The target was a thioredoxin domain-containing protein from Clostridium sp., or possibly one domain of it: MNKIVLITTKGCQGCHIMHCNIEQALENTKKKIEYVVKDIKYLTKDEKSKLNVSDFPTTLLYKDDKLTRQEVGTRPYIVIVRWFDIDFK

The starting binder was a 124-residue nanobody (VHH): QVQLQESGGGLVQTGGSLRLSCKASGRTSGIYSEAWSRQAPGKQREFVASIEADSGRPYYSGSVKGRFTVSRDNAKETVYLQMNDLKPEDSAVYYCAAYVLDPRNPSGLLNRYWGRGTQVTVSS

Modelled complex:
Amino acid sequence: MNKIVLITTKGCQGCHIMHCNIEQALENTKKKIEYVVKDIKYLTKDEKSKLNVSDFPTTLLYKDDKLTRQEVGTRPYIVIVRWFDIDFK
Amino acid sequence: QVQLQESGGGLVQTGGSLRLSCKASGRTSGIYSEAWSRQAPGKQREFVASIEADSGRPYYSGSVKGRFTVSRDNAKETVYLQMNDLKPEDSAVYYCAAYVLDPRNPSGLLNRYWGRGTQVTVSS
């Protein structure tokens, strides 16, 4: 199971930009990937502690429930497609 | 570096229109996308619209969709925000931002640059 999670916060312009770029990356891959957008306020204290989310946007990639990538900031969609190619082979 | 200068703000009646401009200067060749945000007094800055520099693909917040149009003139390095059917709740300082690829950073991280803002006031 392939999953990408975008962790957002209130007022975060970069989160909207990364959301748009992730959507475009999903349009440009044949891989089946679940996409979840989650505001930081909905993470449990355990999740926040384990992930060390300190800045936004934060993007997480999971393969079979195992975290494979954690990135802060925005990226062009082609970089995100490259993440899919590497992490979701 | 990229510098951004907004213009076109002003006072307008409810139902009116304004067109904002954001001119980019400096190292503009790396601009991946540009965005508009706005901030009213006592509120957090909120996303309004964005446009990809290469494709011209636009994105809008739900509050402005159908009323605002973002566009880009690549020759002038200028992004526009056409604002129609303006409402008092659209009153804010409008900020332009650019998301710029840094060729020295192999991660592909986009650096964000803000303009100084332009005031839009919509009277009832």

Residues are numbered sequentially along each chain, without an antibody numbering scheme. The site on the target combined a helical stretch from Gln13 to Glu27, the loop around Lys10, and a second loop, Thr74 to Pro76, leading into Tyr77. The nanobody met the helical stretch with CDR2, framework residues and Tyr99 of CDR3. It held the second loop with Ser107, Leu109 and Leu110 of CDR3 and Tyr32 of CDR1.

All structures were computer models, and every effect on binding was predicted from them rather than measured. Each variant was compared with its parent, the top-ranked design at that point.

## Variant 1: A97G

A97G ranked far worse than the starting design. Ala97, at the base of CDR3, had only grazed the target's Gln13, yet with glycine the complex could not be modelled reliably. So faint a contact hardly explained the loss, though glycine's flexibility may have loosened the loop.

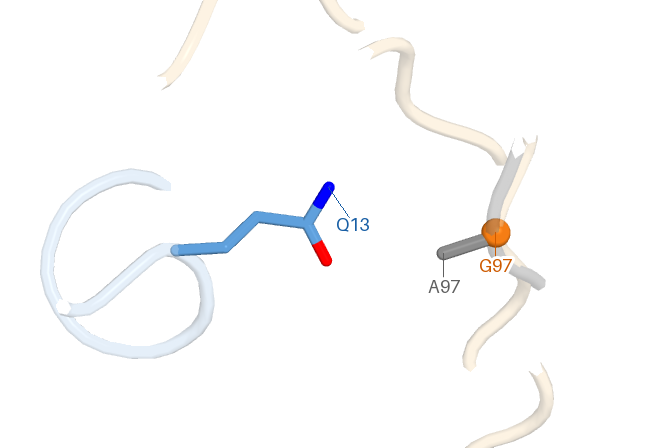
A97G overlaid on the parent's pose near target Gln13, with the old side chain gray, the new one orange and target residues blue. Only one of the repeated predictions is pictured each time, with dashes for its possible hydrogen bonds; the discussion ignores those that don't recur across predictions.

## Variant 2: L110E

L110E was predicted to be strongly deleterious. In CDR3, Leu110 had rested against the target's Thr74, Arg75 and Pro76 and formed a backbone-to-backbone hydrogen bond with Thr74. The glutamate variant had no dependable binding mode. Despite the nearby arginine, this spot probably needed nonpolar bulk, since a charge is costly to bury.

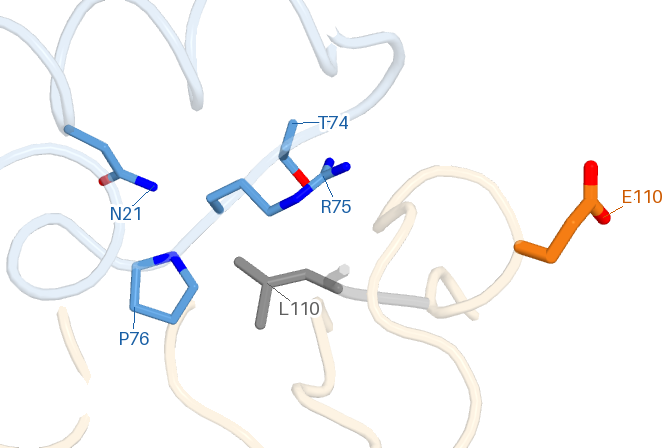
L110E overlaid on the parent's pose, with target Asn21, Thr74, Arg75 and Pro76.

## Variant 3: Y32V and R112I

Together, Y32V and R112I ranked far worse. Tyr32 had lain against the target's Pro76 and hydrogen-bonded to the backbone of Tyr77, whereas the short valine only brushed Pro76. In CDR3, Ile112 lost arginine's faint contact with target Gln13 and Gly14. Binder Gln44 also left Lys10, and binder Tyr99 lost its hydrogen bond to Gln13. Removing the tyrosine was a plausible cause, though it was not isolated here.

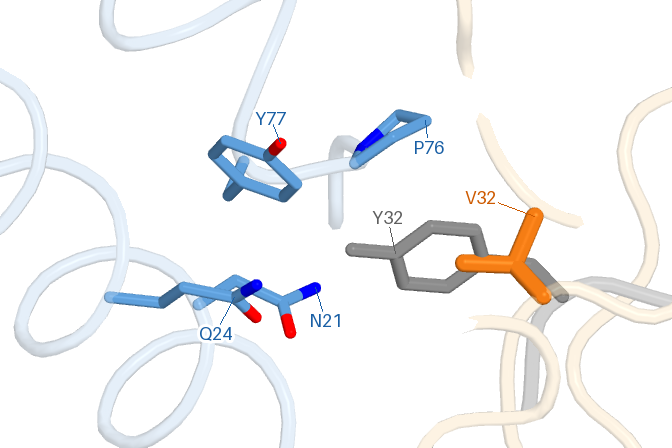
Y32V with target Asn21, Gln24, Pro76 and Tyr77.

## Variant 4: A35P

A35P was predicted to weaken binding greatly. Ala35 in CDR1 had sat against the target's Gln13, but proline made no lasting contact and the nanobody docked differently. Proline restricts the backbone and lacks an amide hydrogen, so it may have distorted the strand supporting this face.

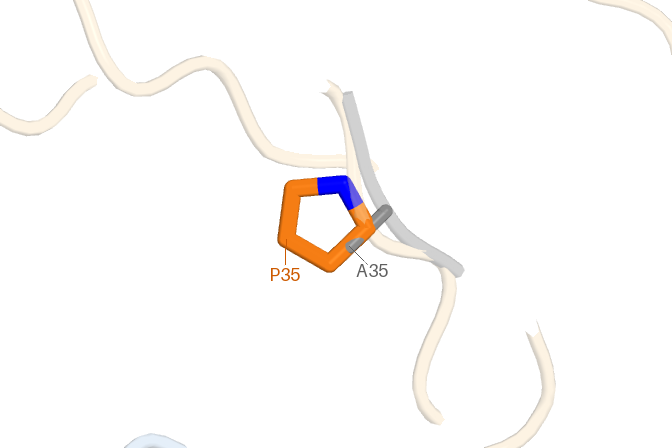
A35P with the parent overlaid on the new pose, where no target residue is close enough to be drawn.

## Variant 5: R57G and Y99I

The variant carrying R57G and Y99I ranked worse. Glycine gave up the salt bridge from Arg57 in CDR2 to the target's Glu27. Tyr99 had covered target Gln13, Gly14 and Ile17, hydrogen-bonding to Gln13 and the Gly14 backbone, while isoleucine met His19 in a different pose. Either loss could have unseated the binder from the helix.

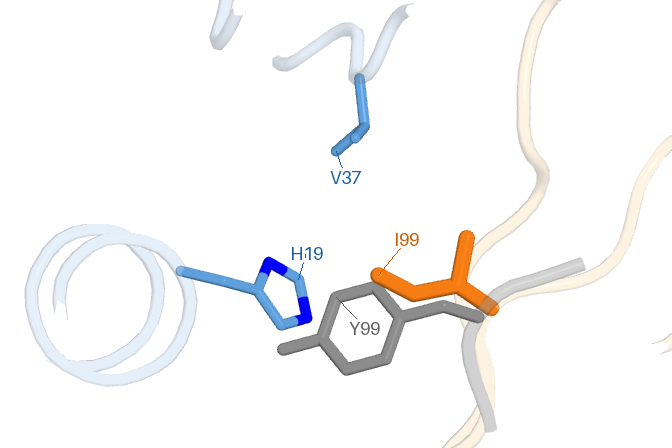
Y99I with the parent overlaid on the new pose, showing target His19 and Val37.

## Variant 6: Y32L

On its own, Y32L ranked far worse. No trustworthy complex emerged once leucine replaced the ring beside target Pro76 and the hydrogen bond to the Tyr77 backbone. Together with the valine result, this suggested that hydrophobicity was not enough: aromatic rings fit well against proline, and tyrosine adds a hydroxyl.

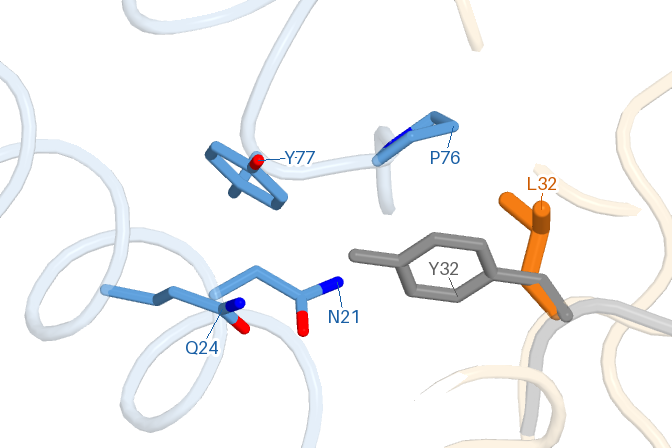
Y32L overlaid on the parent's pose, with target Asn21, Gln24, Pro76 and Tyr77.

## Variant 7: L101R and G108D

Combining L101R and G108D in CDR3 was predicted to be highly deleterious. Leu101 had lightly touched the target's Pro76, and Gly108 had skimmed Thr74, Arg75, Pro76 and Val79. With both charged, the binder's placement became uncertain. The new side chains may have crowded the target loop, or CDR3 may have needed glycine to turn.

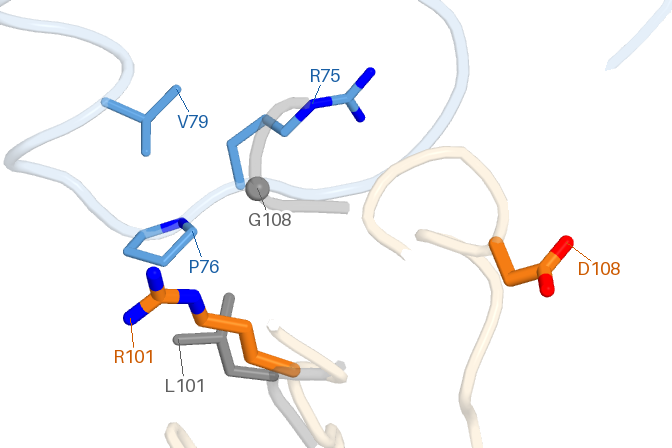
G108D and L101R overlaid on the parent's pose, with target Arg75, Pro76 and Val79.

## Variant 8: S33R and A97L

S33R with A97L ranked far below the parent. Ser33 in CDR1 had made only glancing contact with target Ile17, as had Ala97 with Gln13, and the variant could not be docked convincingly. Both replacements were much larger, so one or both may have lacked room.

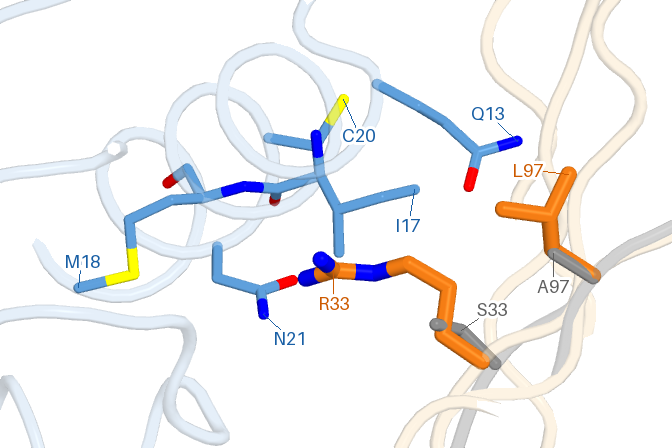
S33R and A97L overlaid on the parent's pose, with target Gln13, Ile17, Met18, Cys20 and Asn21.

## Variant 9: Y59R and L109F

The pair Y59R and L109F was predicted to weaken binding sharply. Tyr59 in CDR2 had leaned on the target's Cys20, and Leu109 on Gly73 and Arg75. No reliable complex remained, and the effect of the new charge could not be separated from that of the new ring.

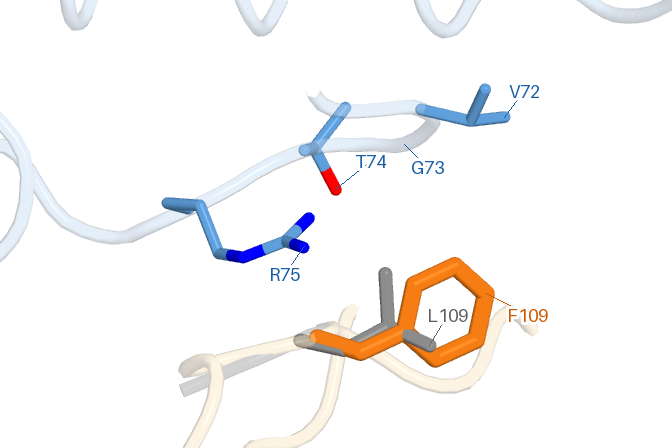
L109F overlaid on the parent's pose, with target Val72, Gly73, Thr74 and Arg75.

## Variant 10: A97S and L101V

A97S plus L101V also ranked far worse. These modest CDR3 mutations replaced residues that only brushed target Gln13 and Pro76, respectively, yet the binding mode became uncertain. The contacts did not explain so large an effect.

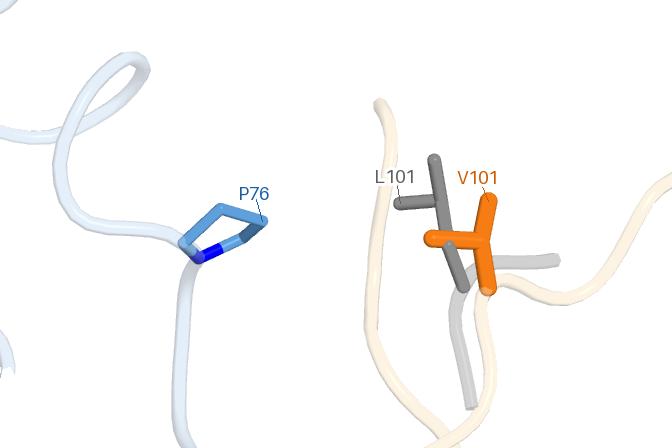
L101V overlaid on the parent's pose, with target Pro76.

## Variant 11: Y59K

Y59K was predicted to be strongly deleterious. Replacing the ring beside target Cys20 with lysine left no credible pose. Given the earlier arginine variant, a long, positively charged side chain seemed a poor fit here, even with the target's Glu23 nearby.

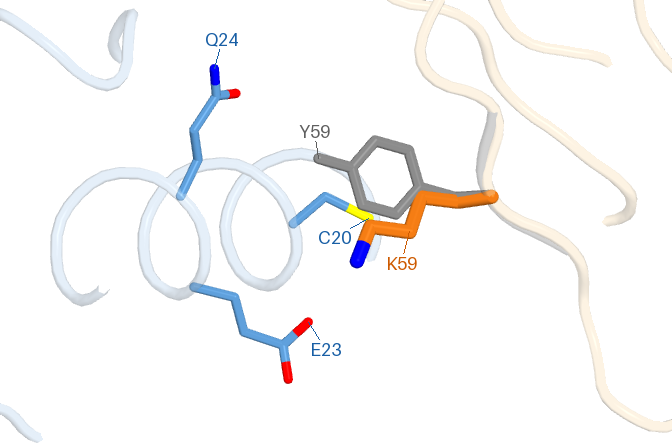
Y59K overlaid on the parent's pose, with target Cys20, Glu23 and Gln24.

## Variant 12: Y59N

Y59N ranked better and became the new parent. Asparagine kept the contact with target Cys20, while framework Gln44 gained a hydrogen bond to the backbone of target Lys10. The ring was therefore dispensable. A compact, neutral side chain may have let the binder settle more comfortably than tyrosine or the long cations did.

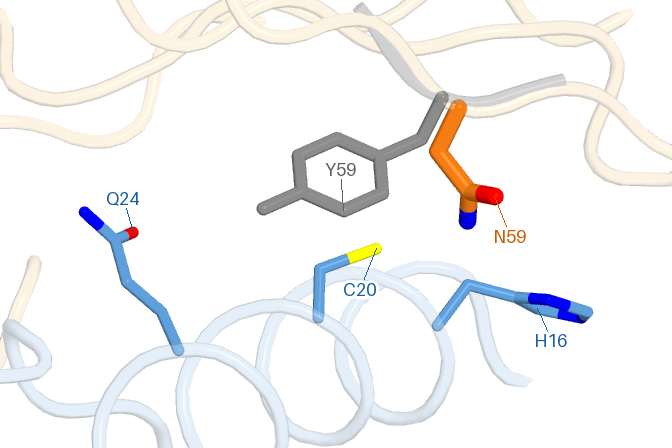
Y59N with target His16, Cys20 and Gln24.

## Variant 13: L109A and R112P

Adding L109A and R112P was predicted to be beneficial, and both were carried forward. Ala109 still met the target's Arg75 but no longer Gly73. Pro112 gave up arginine's slight contact with Gln13 and Gly14, and binder Gln44 lost its new hydrogen bond. The contacts therefore did not explain the gain. Proline may have stiffened CDR3, or alanine relieved crowding, but neither was tested alone.

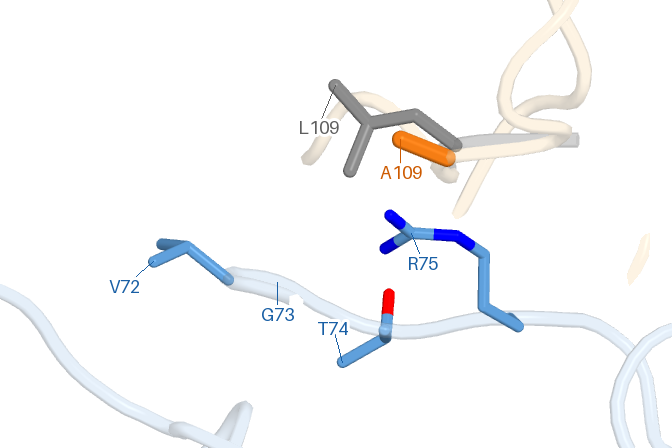
L109A with target Val72, Gly73, Thr74 and Arg75.

## Variant 14: Y99G and A109G

Y99G and A109G together ranked far worse than the new parent. They removed the ring covering target Gln13, Gly14 and Ile17, its hydrogen bond to Gln13, and the methyl group against Arg75. The complex could no longer be placed with confidence. The tyrosine was probably the greater loss, although the glycines could also have made CDR3 too mobile.

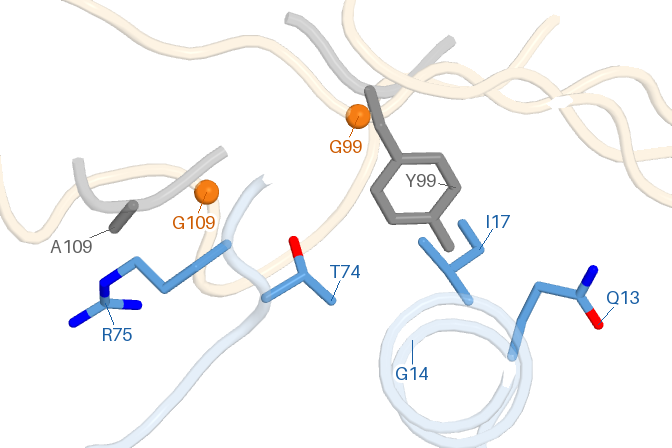
Y99G and A109G with target Gln13, Gly14, Ile17, Thr74 and Arg75.

## Variant 15: S107W and A109W

The mutations S107W and A109W were predicted to weaken binding. Trp109 spread across target Gly73, Thr74 and Arg75 and made a backbone hydrogen bond to Thr74, but Trp107 lost serine's backbone hydrogen bond to Arg75.

The pose also shifted. Binder Tyr32 traded its hydrogen bond to Tyr77 for contacts and hydrogen bonds with Thr74, Leu110 lost its backbone pairing with Thr74, and Gln44 left Lys10. The added bulk apparently bought new contacts at the expense of a better arrangement.

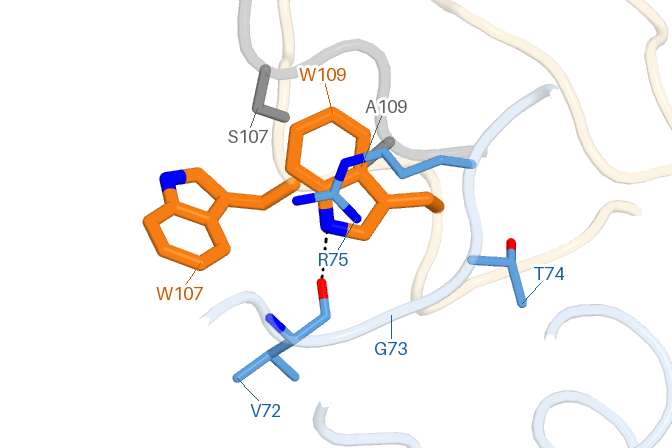
A109W and S107W with target Val72, Gly73, Thr74 and Arg75.

## Variant 16: E52Q and A53V

E52Q with A53V, both in CDR2, ranked better, and this variant became the parent. Glu52 had only skirted the target's Gln24 and Tyr77, whereas Gln52 hydrogen-bonded to Gln24. An amide can both donate and accept hydrogen bonds, and removing the charge may have eased the approach to a helix bearing Glu23 and Glu27. Position 53 made no consistent contact before or after, so glutamine was the likelier contributor, though this was not isolated.

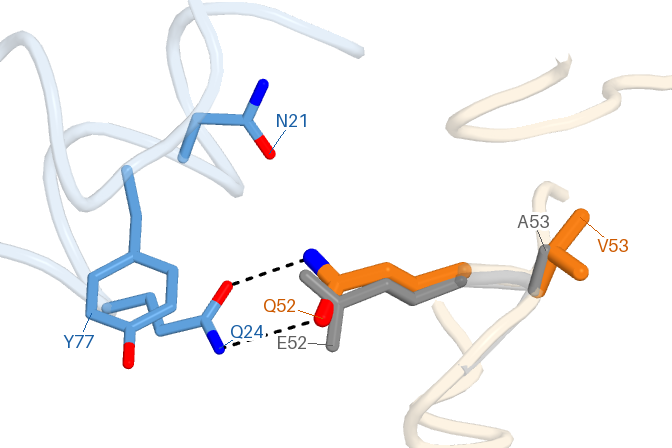
E52Q and A53V with target Asn21, Gln24 and Tyr77.

## Variant 17: A97S and Y99W

A97S combined with Y99W was predicted to be neutral, so the parent was kept. Trp99 still covered target Gln13, Gly14 and Ile17 but lacked tyrosine's hydrogen bonds. Ser97 and binder Ala35 lost touch with Gln13, while framework Arg45 and Phe47 gained backbone hydrogen bonds to it, with Arg45 also lying against it. These exchanges may have balanced out. Serine at 97 was tolerated in this setting, so its role in variant 10 remained uncertain.

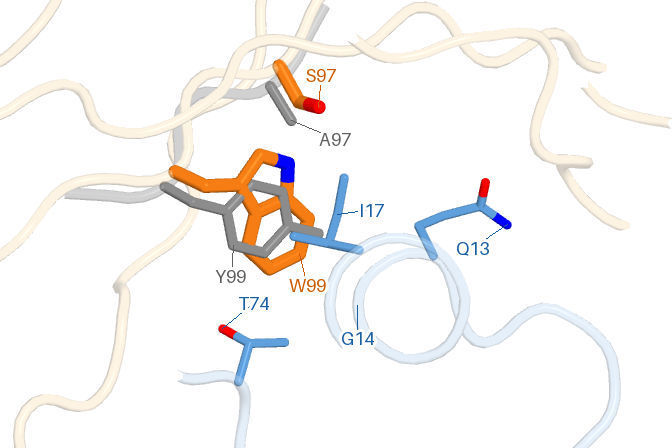
Y99W and A97S with target Gln13, Gly14, Ile17 and Thr74.

## The resulting design

The best design was variant 16, carrying E52Q, A53V, Y59N, L109A and R112P. It ranked far better than the start, and its interface was predicted with confidence.

Its sequence was: QVQLQESGGGLVQTGGSLRLSCKASGRTSGIYSEAWSRQAPGKQREFVASIQVDSGRPNYSGSVKGRFTVSRDNAKETVYLQMNDLKPEDSAVYYCAAYVLDPRNPSGALNPYWGRGTQVTVSS

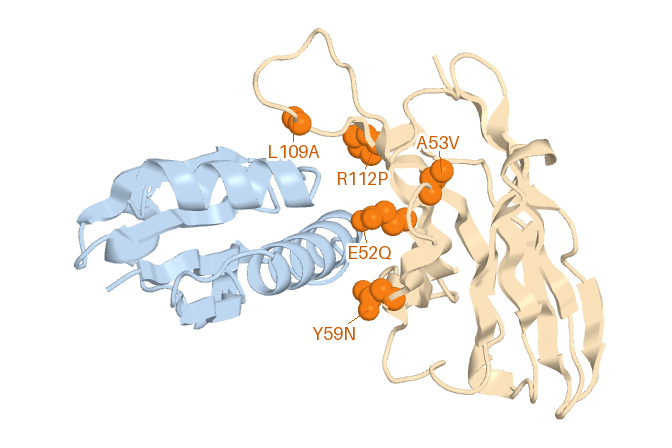
The whole final complex, with the target pale blue, the binder pale orange and side chains that differ from the start as orange spheres.

## What the predictions favored

The predictions favored a binder that held both the helix and the neighboring loop. At the loop, they favored Tyr32 reaching target Pro76 and the Tyr77 backbone, nonpolar Leu110 against Thr74 to Pro76, and backbone hydrogen bonds from binder positions 107 and 110. At the helix, they favored a large aromatic residue at 99 over target Gln13, Gly14 and Ile17, with binder Ala35 and Ser37 also meeting Gln13. Binder Phe47 against His16, Gln44 against Lys10 and the salt bridge from Arg57 to Glu27 were retained, though none was tested alone.

The predicted gains came around this core, from neutral amides at binder positions 59 and 52, near target Cys20 and Gln24, and from alanine at 109 paired with proline at 112. Gln52 arrived together with Val53.

The clearest things to avoid were leucine at 32, proline at 35, glycine at 97, glutamate at 110 and lysine at 59. Combinations that stripped the ring from 99, or added bulk or charge at 33, 97, 101 or 107 to 109, were also disfavored, although the responsible mutation in each was uncertain.